Researcher: The target is proteasome assembly chaperone 3 from Anopheles. Its site is a patch of largely hydrophobic strands and their surrounding loops, and the binder is a nanobody.

Target sequence: MVAPNFHSHLAQVEVCEVQYNIRVLKMKDSVLFYIGQDKAETFDEMAVAMPNANNGTEVLGTTIIGPPDGSGAQDLAQRLAKRLKKQVYLSLGSSVPNDRIVRPSIEKKIFDDIKNNIECF

Starting nanobody: EVQLLESGGGEVQPGGSLRLSCAASGFIDSILAMSWYRQAPGKQREWVSTILGDWLTSYAESVKGRFTISRDNAKNTLYLQMSSLRAEDTAVYYCAALDPALPPGPGFHYWGQGTLVTVKP

Predicted starting complex, target first:
Amino acid sequence: MVAPNFHSHLAQVEVCEVQYNIRVLKMKDSVLFYIGQDKAETFDEMAVAMPNANNGTEVLGTTIIGPPDGSGAQDLAQRLAKRLKKQVYLSLGSSVPNDRIVRPSIEKKIFDDIKNNIECF
Amino acid sequence: EVQLLESGGGEVQPGGSLRLSCAASGFIDSILAMSWYRQAPGKQREWVSTILGDWLTSYAESVKGRFTISRDNAKNTLYLQMSSLRAEDTAVYYCAALDPALPPGPGFHYWGQGTLVTVKP
């Protein structure tokens, strides 16, 4: 259930017979992305990134919950913040691998979804 | 601006239960994440539990299975249901909130003043 001031969007991608949820909460001036395995969603970490107000091509990011050297969540948050020109929160569930097959497929789905459904972001 | 006030602390016997409440004033419907922290005498403050949005929860290993975090947006209240309490759970418990409308920092934006839980030996 989503708070009344947030608009939610759900996308899904299946990779190697595993279903992943991409949950998006659009807020006034920021967006949350949560990625987790369907039916096994966990909350272990969250990173935040935002475009630099003084230099729009520079993006700053940090971890606000969980270990700072996590699953690559900070890097993805920075790339999304640059694409959306907004503050981005990103949380990856523990079942979301940081590999060369599954992670790129999930990321492609996210960026394709932004391209095709920009109003949800 | 959100102000947080914890209540529900007190003395309890080992194995007992307490429910902590964190009443919020202001616009809690816009809060992305809320957490409980605790600080025992002579120790550093430690994370206990977080709820992201209204659906994803996470717990410190020391409290898993004994504590349940929940949030009631209609009542502007965060809860921590504590059961099977042990002497090591004795601490001041703090409520914290993350406001996605504020610039990011290394932690939570709002903190309560704490409520004392004492588990008798």

Modeller: The structures, and the effect of every swap, are computed predictions rather than measurements. Numbering runs sequentially along each chain, not by an antibody scheme. Each mutant is compared with the template, the best design so far.

Researcher: What does P104→I in CDR3 do?

Modeller: It gives a predicted loss. Like proline, isoleucine lies against target V48 and M50, but it trades packing on target Q87 for a backbone hydrogen bond. The contacts hardly explain the loss; proline's rigidity may help shape the loop.

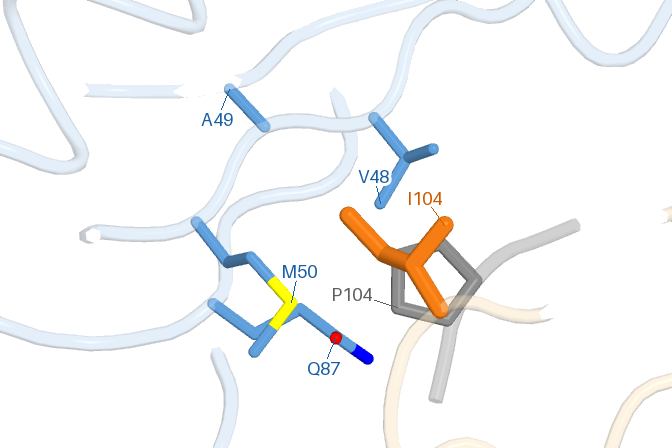
P104→I beside target V48, M50 and Q87, with the old side chain gray, the new one orange and target residues blue. Throughout, dashed lines are the polar contacts of just the one model drawn; the discussion ignores those that don't recur across predictions.

Researcher: And G53→L in CDR2?

Modeller: Predicted affinity rises, and this becomes the template. Glycine has no steady contact, while leucine just reaches target L25, and binder T50 gains contact with target I65. Extra hydrophobic surface probably suits these strands.

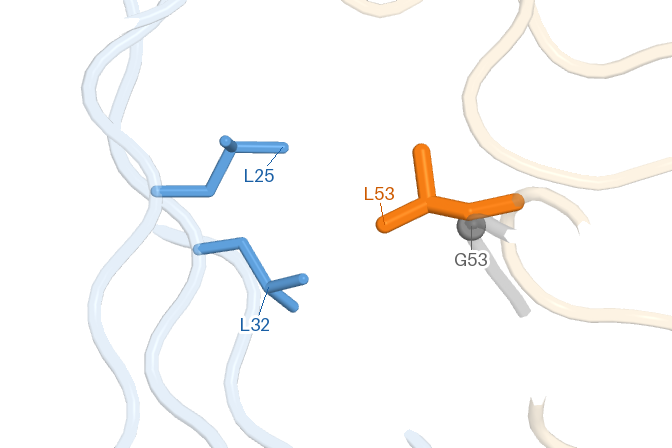
G53→L with target L25 and L32.

Researcher: What about G105→L/G107→P in CDR3?

Modeller: That mutant is a better predicted binder, and both swaps are carried forward. Leucine only grazes target T62, but proline settles against target I64, where glycine had no steady partner. Binder L98 leaves I64, while binder L53 and W55 pick up target A3 and M1, respectively. This mutant alone cannot divide the credit.

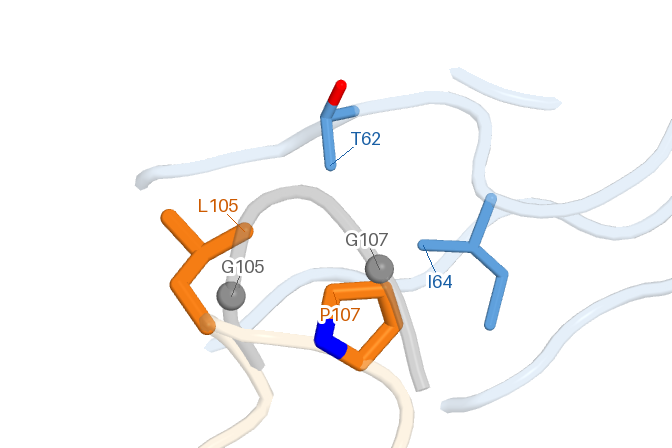
G105→L/G107→P with target T62 and I64.

Researcher: What happens with P107→G, leaving binder L105 in place?

Modeller: Predicted affinity falls, so proline stays. Glycine only brushes target I64, and the contacts with target A3 and M1 go. Proline therefore contributes in its own right, perhaps by both covering I64 and stiffening the loop.

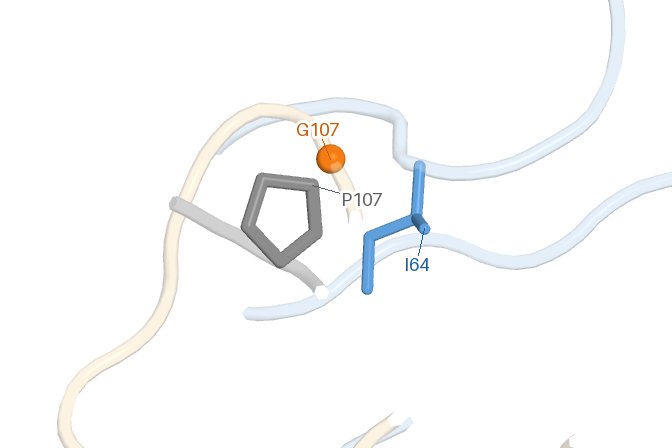
P107→G with target I64.

Researcher: How does D54→P/D99→S, in CDR2 and CDR3, fare?

Modeller: It is a much poorer predicted binder. Binder D54 rests against target V2 and binder D99 skims target Y89, whereas neither replacement holds a contact. The pose shifts, and binder P100 loses its backbone hydrogen bonds to target S30 and Q87. Either swap could be responsible.

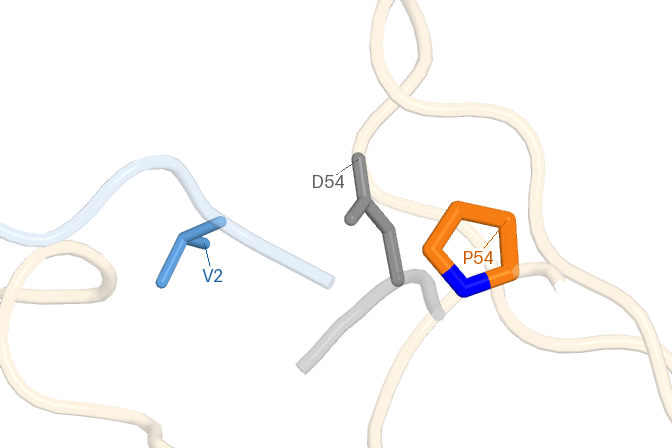
D54→P with target V2.

Researcher: And P100→A in CDR3?

Modeller: The predicted loss is large. Proline sits against target M27 and Y89, with backbone hydrogen bonds to target S30 and Q87. Alanine keeps only M27, suggesting that the ring both supplies packing and positions the backbone.

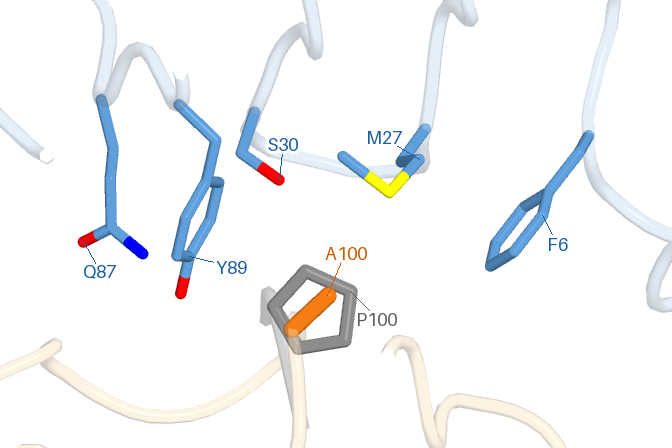
P100→A with target M27, S30, Q87 and Y89.

Researcher: What about P100→V?

Modeller: It too is predicted to be strongly deleterious. Valine keeps target M27 and Y89 and adds target F6, yet the backbone hydrogen bonds disappear. Hydrophobic contact apparently cannot make up for the backbone geometry.

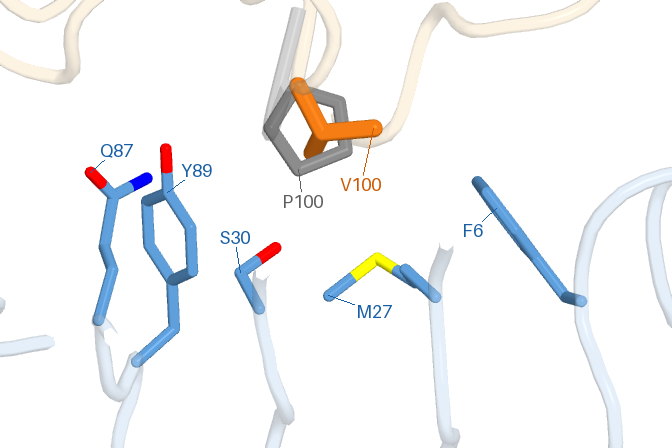
P100→V with target F6, M27, S30, Q87 and Y89.

Researcher: What comes of L52→V/F108→I, in CDR2 and CDR3?

Modeller: Predicted affinity falls sharply. Valine holds target F43 but no longer reaches target L32, and isoleucine loses phenylalanine's light touch on target I65. A new salt bridge from binder K64 to target D44 does not compensate. The smaller side chains may underfill the interface, though their effects are not separated.

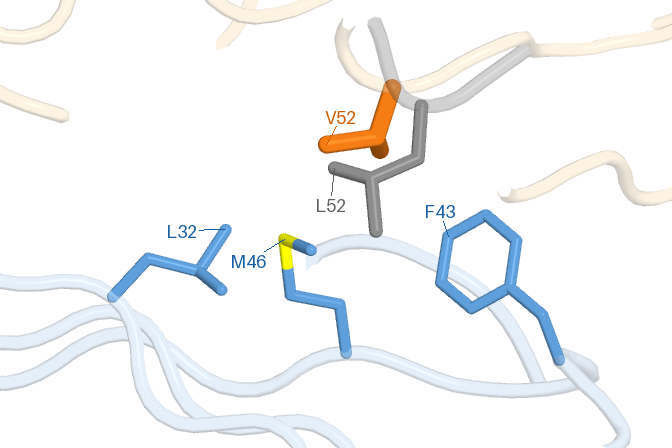
L52→V with target L32, F43 and M46.

Researcher: And L102→V in CDR3?

Modeller: This is a far poorer predicted binder. The backbone hydrogen bond to target Q87 gives way to a glancing contact, and binder P100 loses its bond to target S30. Valine branches close to the backbone, which may distort this stretch.

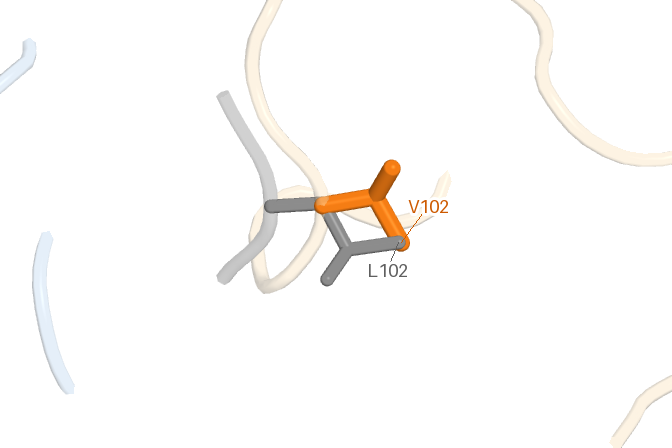
L102→V, with no target residue near enough to draw.

Researcher: What does D54→P do by itself?

Modeller: It is predicted to be about neutral, and the template stays. Packing on target V2 becomes a light touch on target M1, while binder W55 and L56 engage target E41, possibly offsetting losses elsewhere. That points to D99→S, alone or in combination, for the earlier loss.

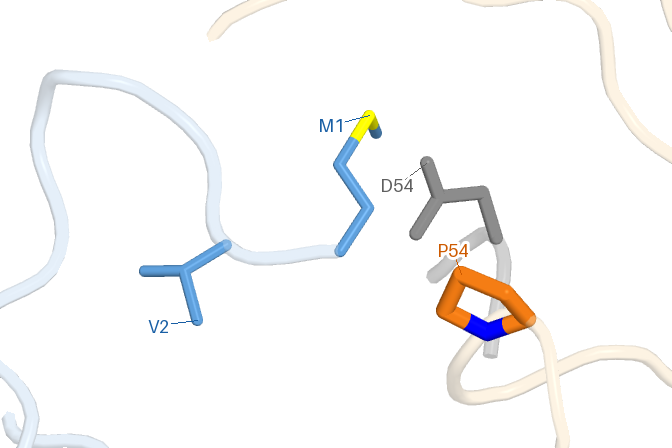
D54→P with target M1 and V2.

Researcher: How about I28→T/D29→S in CDR1?

Modeller: The pair brings a predicted loss. Binder position 28 has no steady contact either way, and serine loses aspartate's faint contact with target N5 and F6. Binder P100 also comes away from target Y89. The effect may be indirect, and neither swap can be singled out.

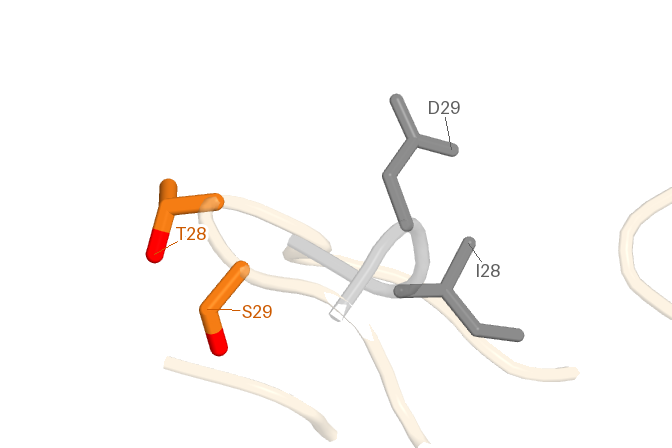
I28→T/D29→S, with the old binder laid onto the new pose and no target residue near enough to draw.

Researcher: And S30→D/P103→G, in CDR1 and CDR3?

Modeller: Predicted affinity is essentially unchanged, so neither is kept. Binder position 30 exchanges packing on target F6 for a hydrogen bond to target N5. At binder position 103, proline skims target Q87, and glycine skims both that and target Y89. These positions seem tolerant, unless the effects cancel.

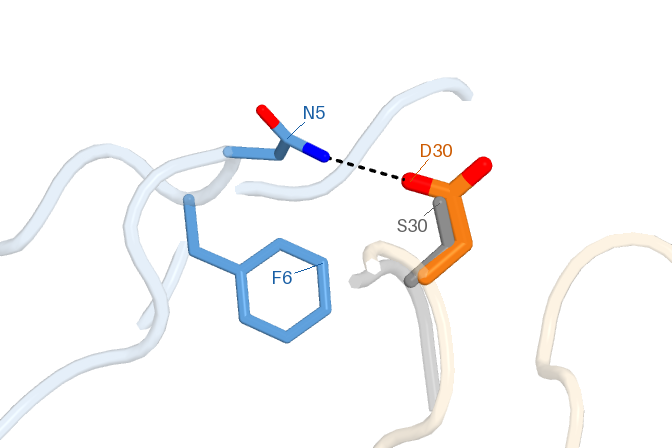
S30→D with target N5 and F6.

Researcher: What does S58→N in CDR2 do?

Modeller: It is predicted to be deleterious. Asparagine keeps serine's packing on target F43 and the hydrogen bond to its backbone, and adds one to the backbone of target D44. However, binder W47, L53 and W55 lose target I65, A3 and M1, respectively, while other contacts form. Accommodating the longer side chain may cost more than the bond returns.

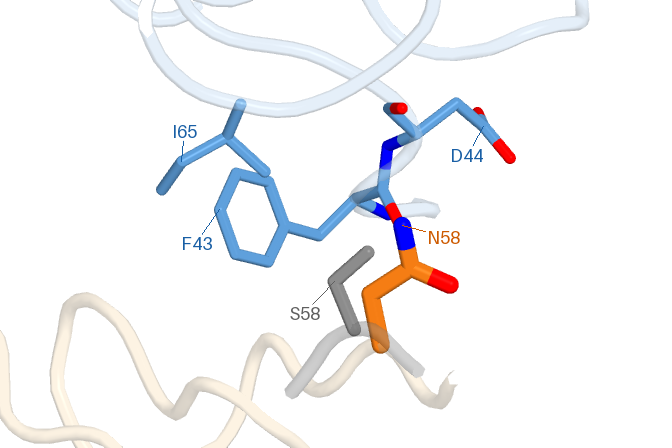
S58→N with target F43, D44 and I65.

Researcher: And S58→F/P104→M?

Modeller: There is a large predicted loss, with a different pose. Phenylalanine lies against target Y34, E41, T42 and F43 but cannot make serine's hydrogen bond. Methionine retains none of proline's contacts with target V48, M50 and Q87. Either swap, or both, could have displaced the binder.

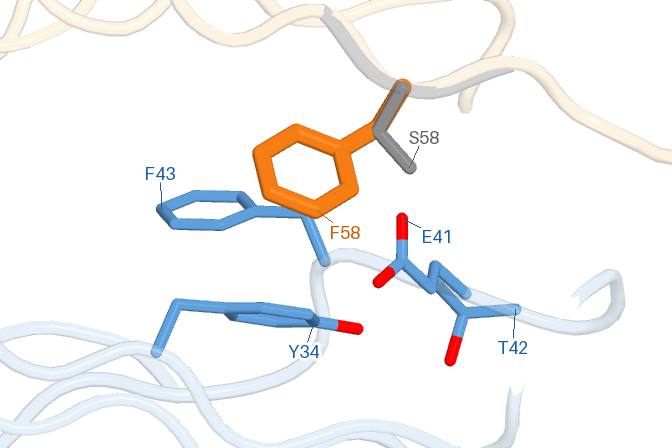
S58→F with target Y34, E41, T42 and F43, the old binder laid onto the new pose.

Researcher: What about T57→A in CDR2?

Modeller: It gives a predicted gain and joins the template. Both residues only graze target F43, so direct contact doesn't explain it. Nearby, binder W55 and L56 gain packing on target E41, and binder L53 on target L25, although binder W47 leaves target I65. Alanine may let the loop settle more closely.

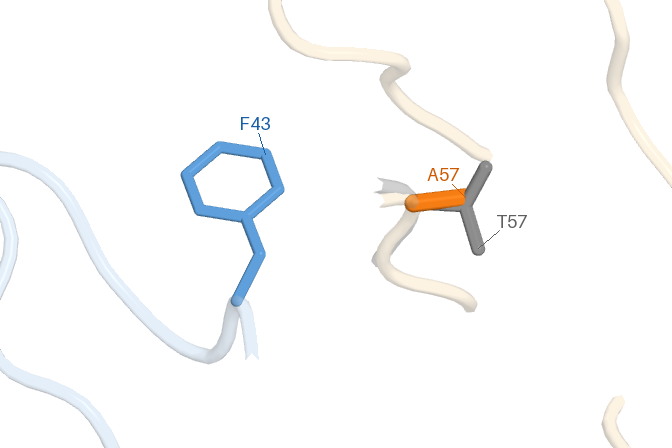
T57→A with target F43.

Researcher: How does D99→I in CDR3 fare?

Modeller: Predicted affinity falls steeply. The faint contact with target Y89 vanishes, the pose shifts, and binder T50 and L52 lose target I65 and L32, respectively. The mutant carrying serine here also shifted, so aspartate may be supporting the loop's conformation.

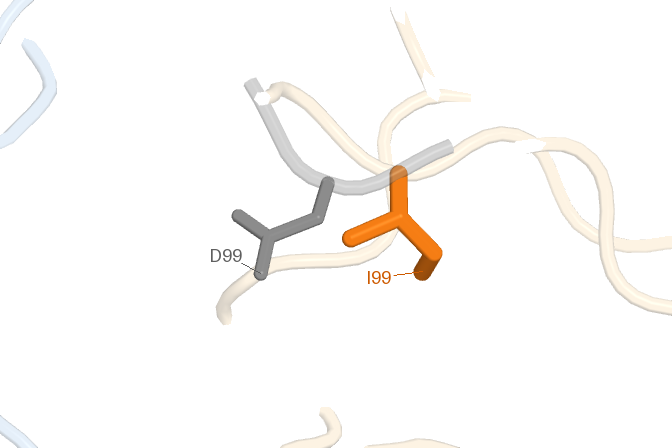
D99→I, with no target residue near enough to draw.

Researcher: And P100→W?

Modeller: It is a poorer predicted binder. Tryptophan keeps target M27 and the backbone bonds to target S30 and Q87, but loses target Y89, and binder L102 loses its own bond to Q87. The retained bonds may explain why the loss is milder than with alanine or valine.

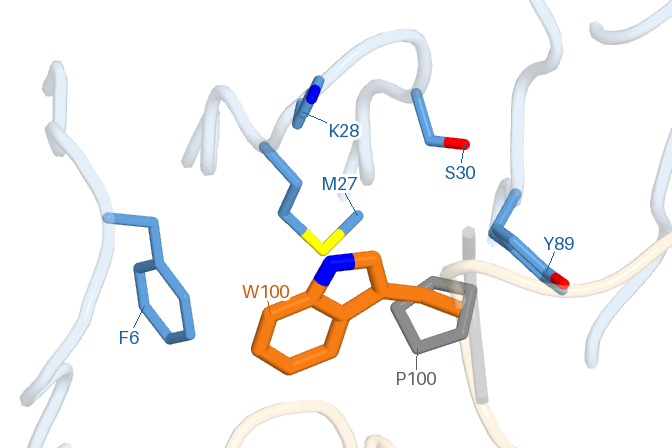
P100→W with target F6, M27, S30 and Y89.

Researcher: Which design comes out best overall?

Modeller: The one carrying G53→L/T57→A/G105→L/G107→P, a far better predicted binder than the start, with a confidently modelled interface.

Final sequence: EVQLLESGGGEVQPGGSLRLSCAASGFIDSILAMSWYRQAPGKQREWVSTILLDWLASYAESVKGRFTISRDNAKNTLYLQMSSLRAEDTAVYYCAALDPALPPLPPFHYWGQGTLVTVKP

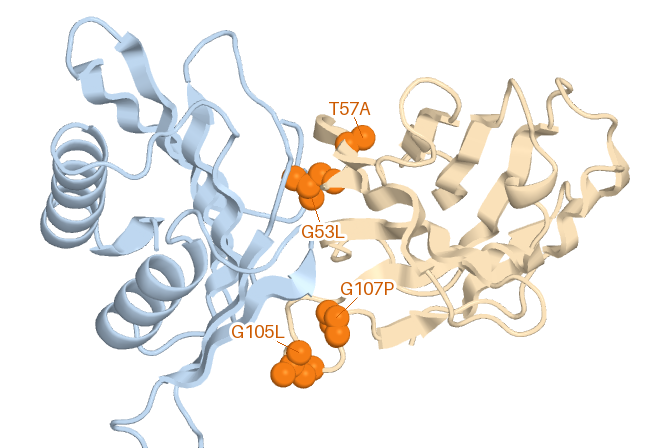
The final complex, target pale blue and binder pale orange, with side chains that differ from the start as orange spheres.

Researcher: So what does this target want from a binder?

Modeller: The predictions favor hydrophobic coverage from loops that keep their shape. In CDR2, that means leucines at 52, 53 and 56 against target L32, L25 and Y34, respectively, with binder W55 reaching target R23 and E41. They also favor a small alanine at binder 57, and serine at 58 bonding to the backbone of target F43.

In CDR3, they favor prolines: P100 on target M27 and Y89, P104 on target V48 and M50, and P107 on target I64. The backbone bonds from binder P100 to target S30 and Q87, and from binder L102 to Q87, appear worth preserving, as does binder D99 despite its scant contact. The predictions argue against replacing those prolines, enlarging binder 58, putting valine at 102, or shrinking 52 and 108 together.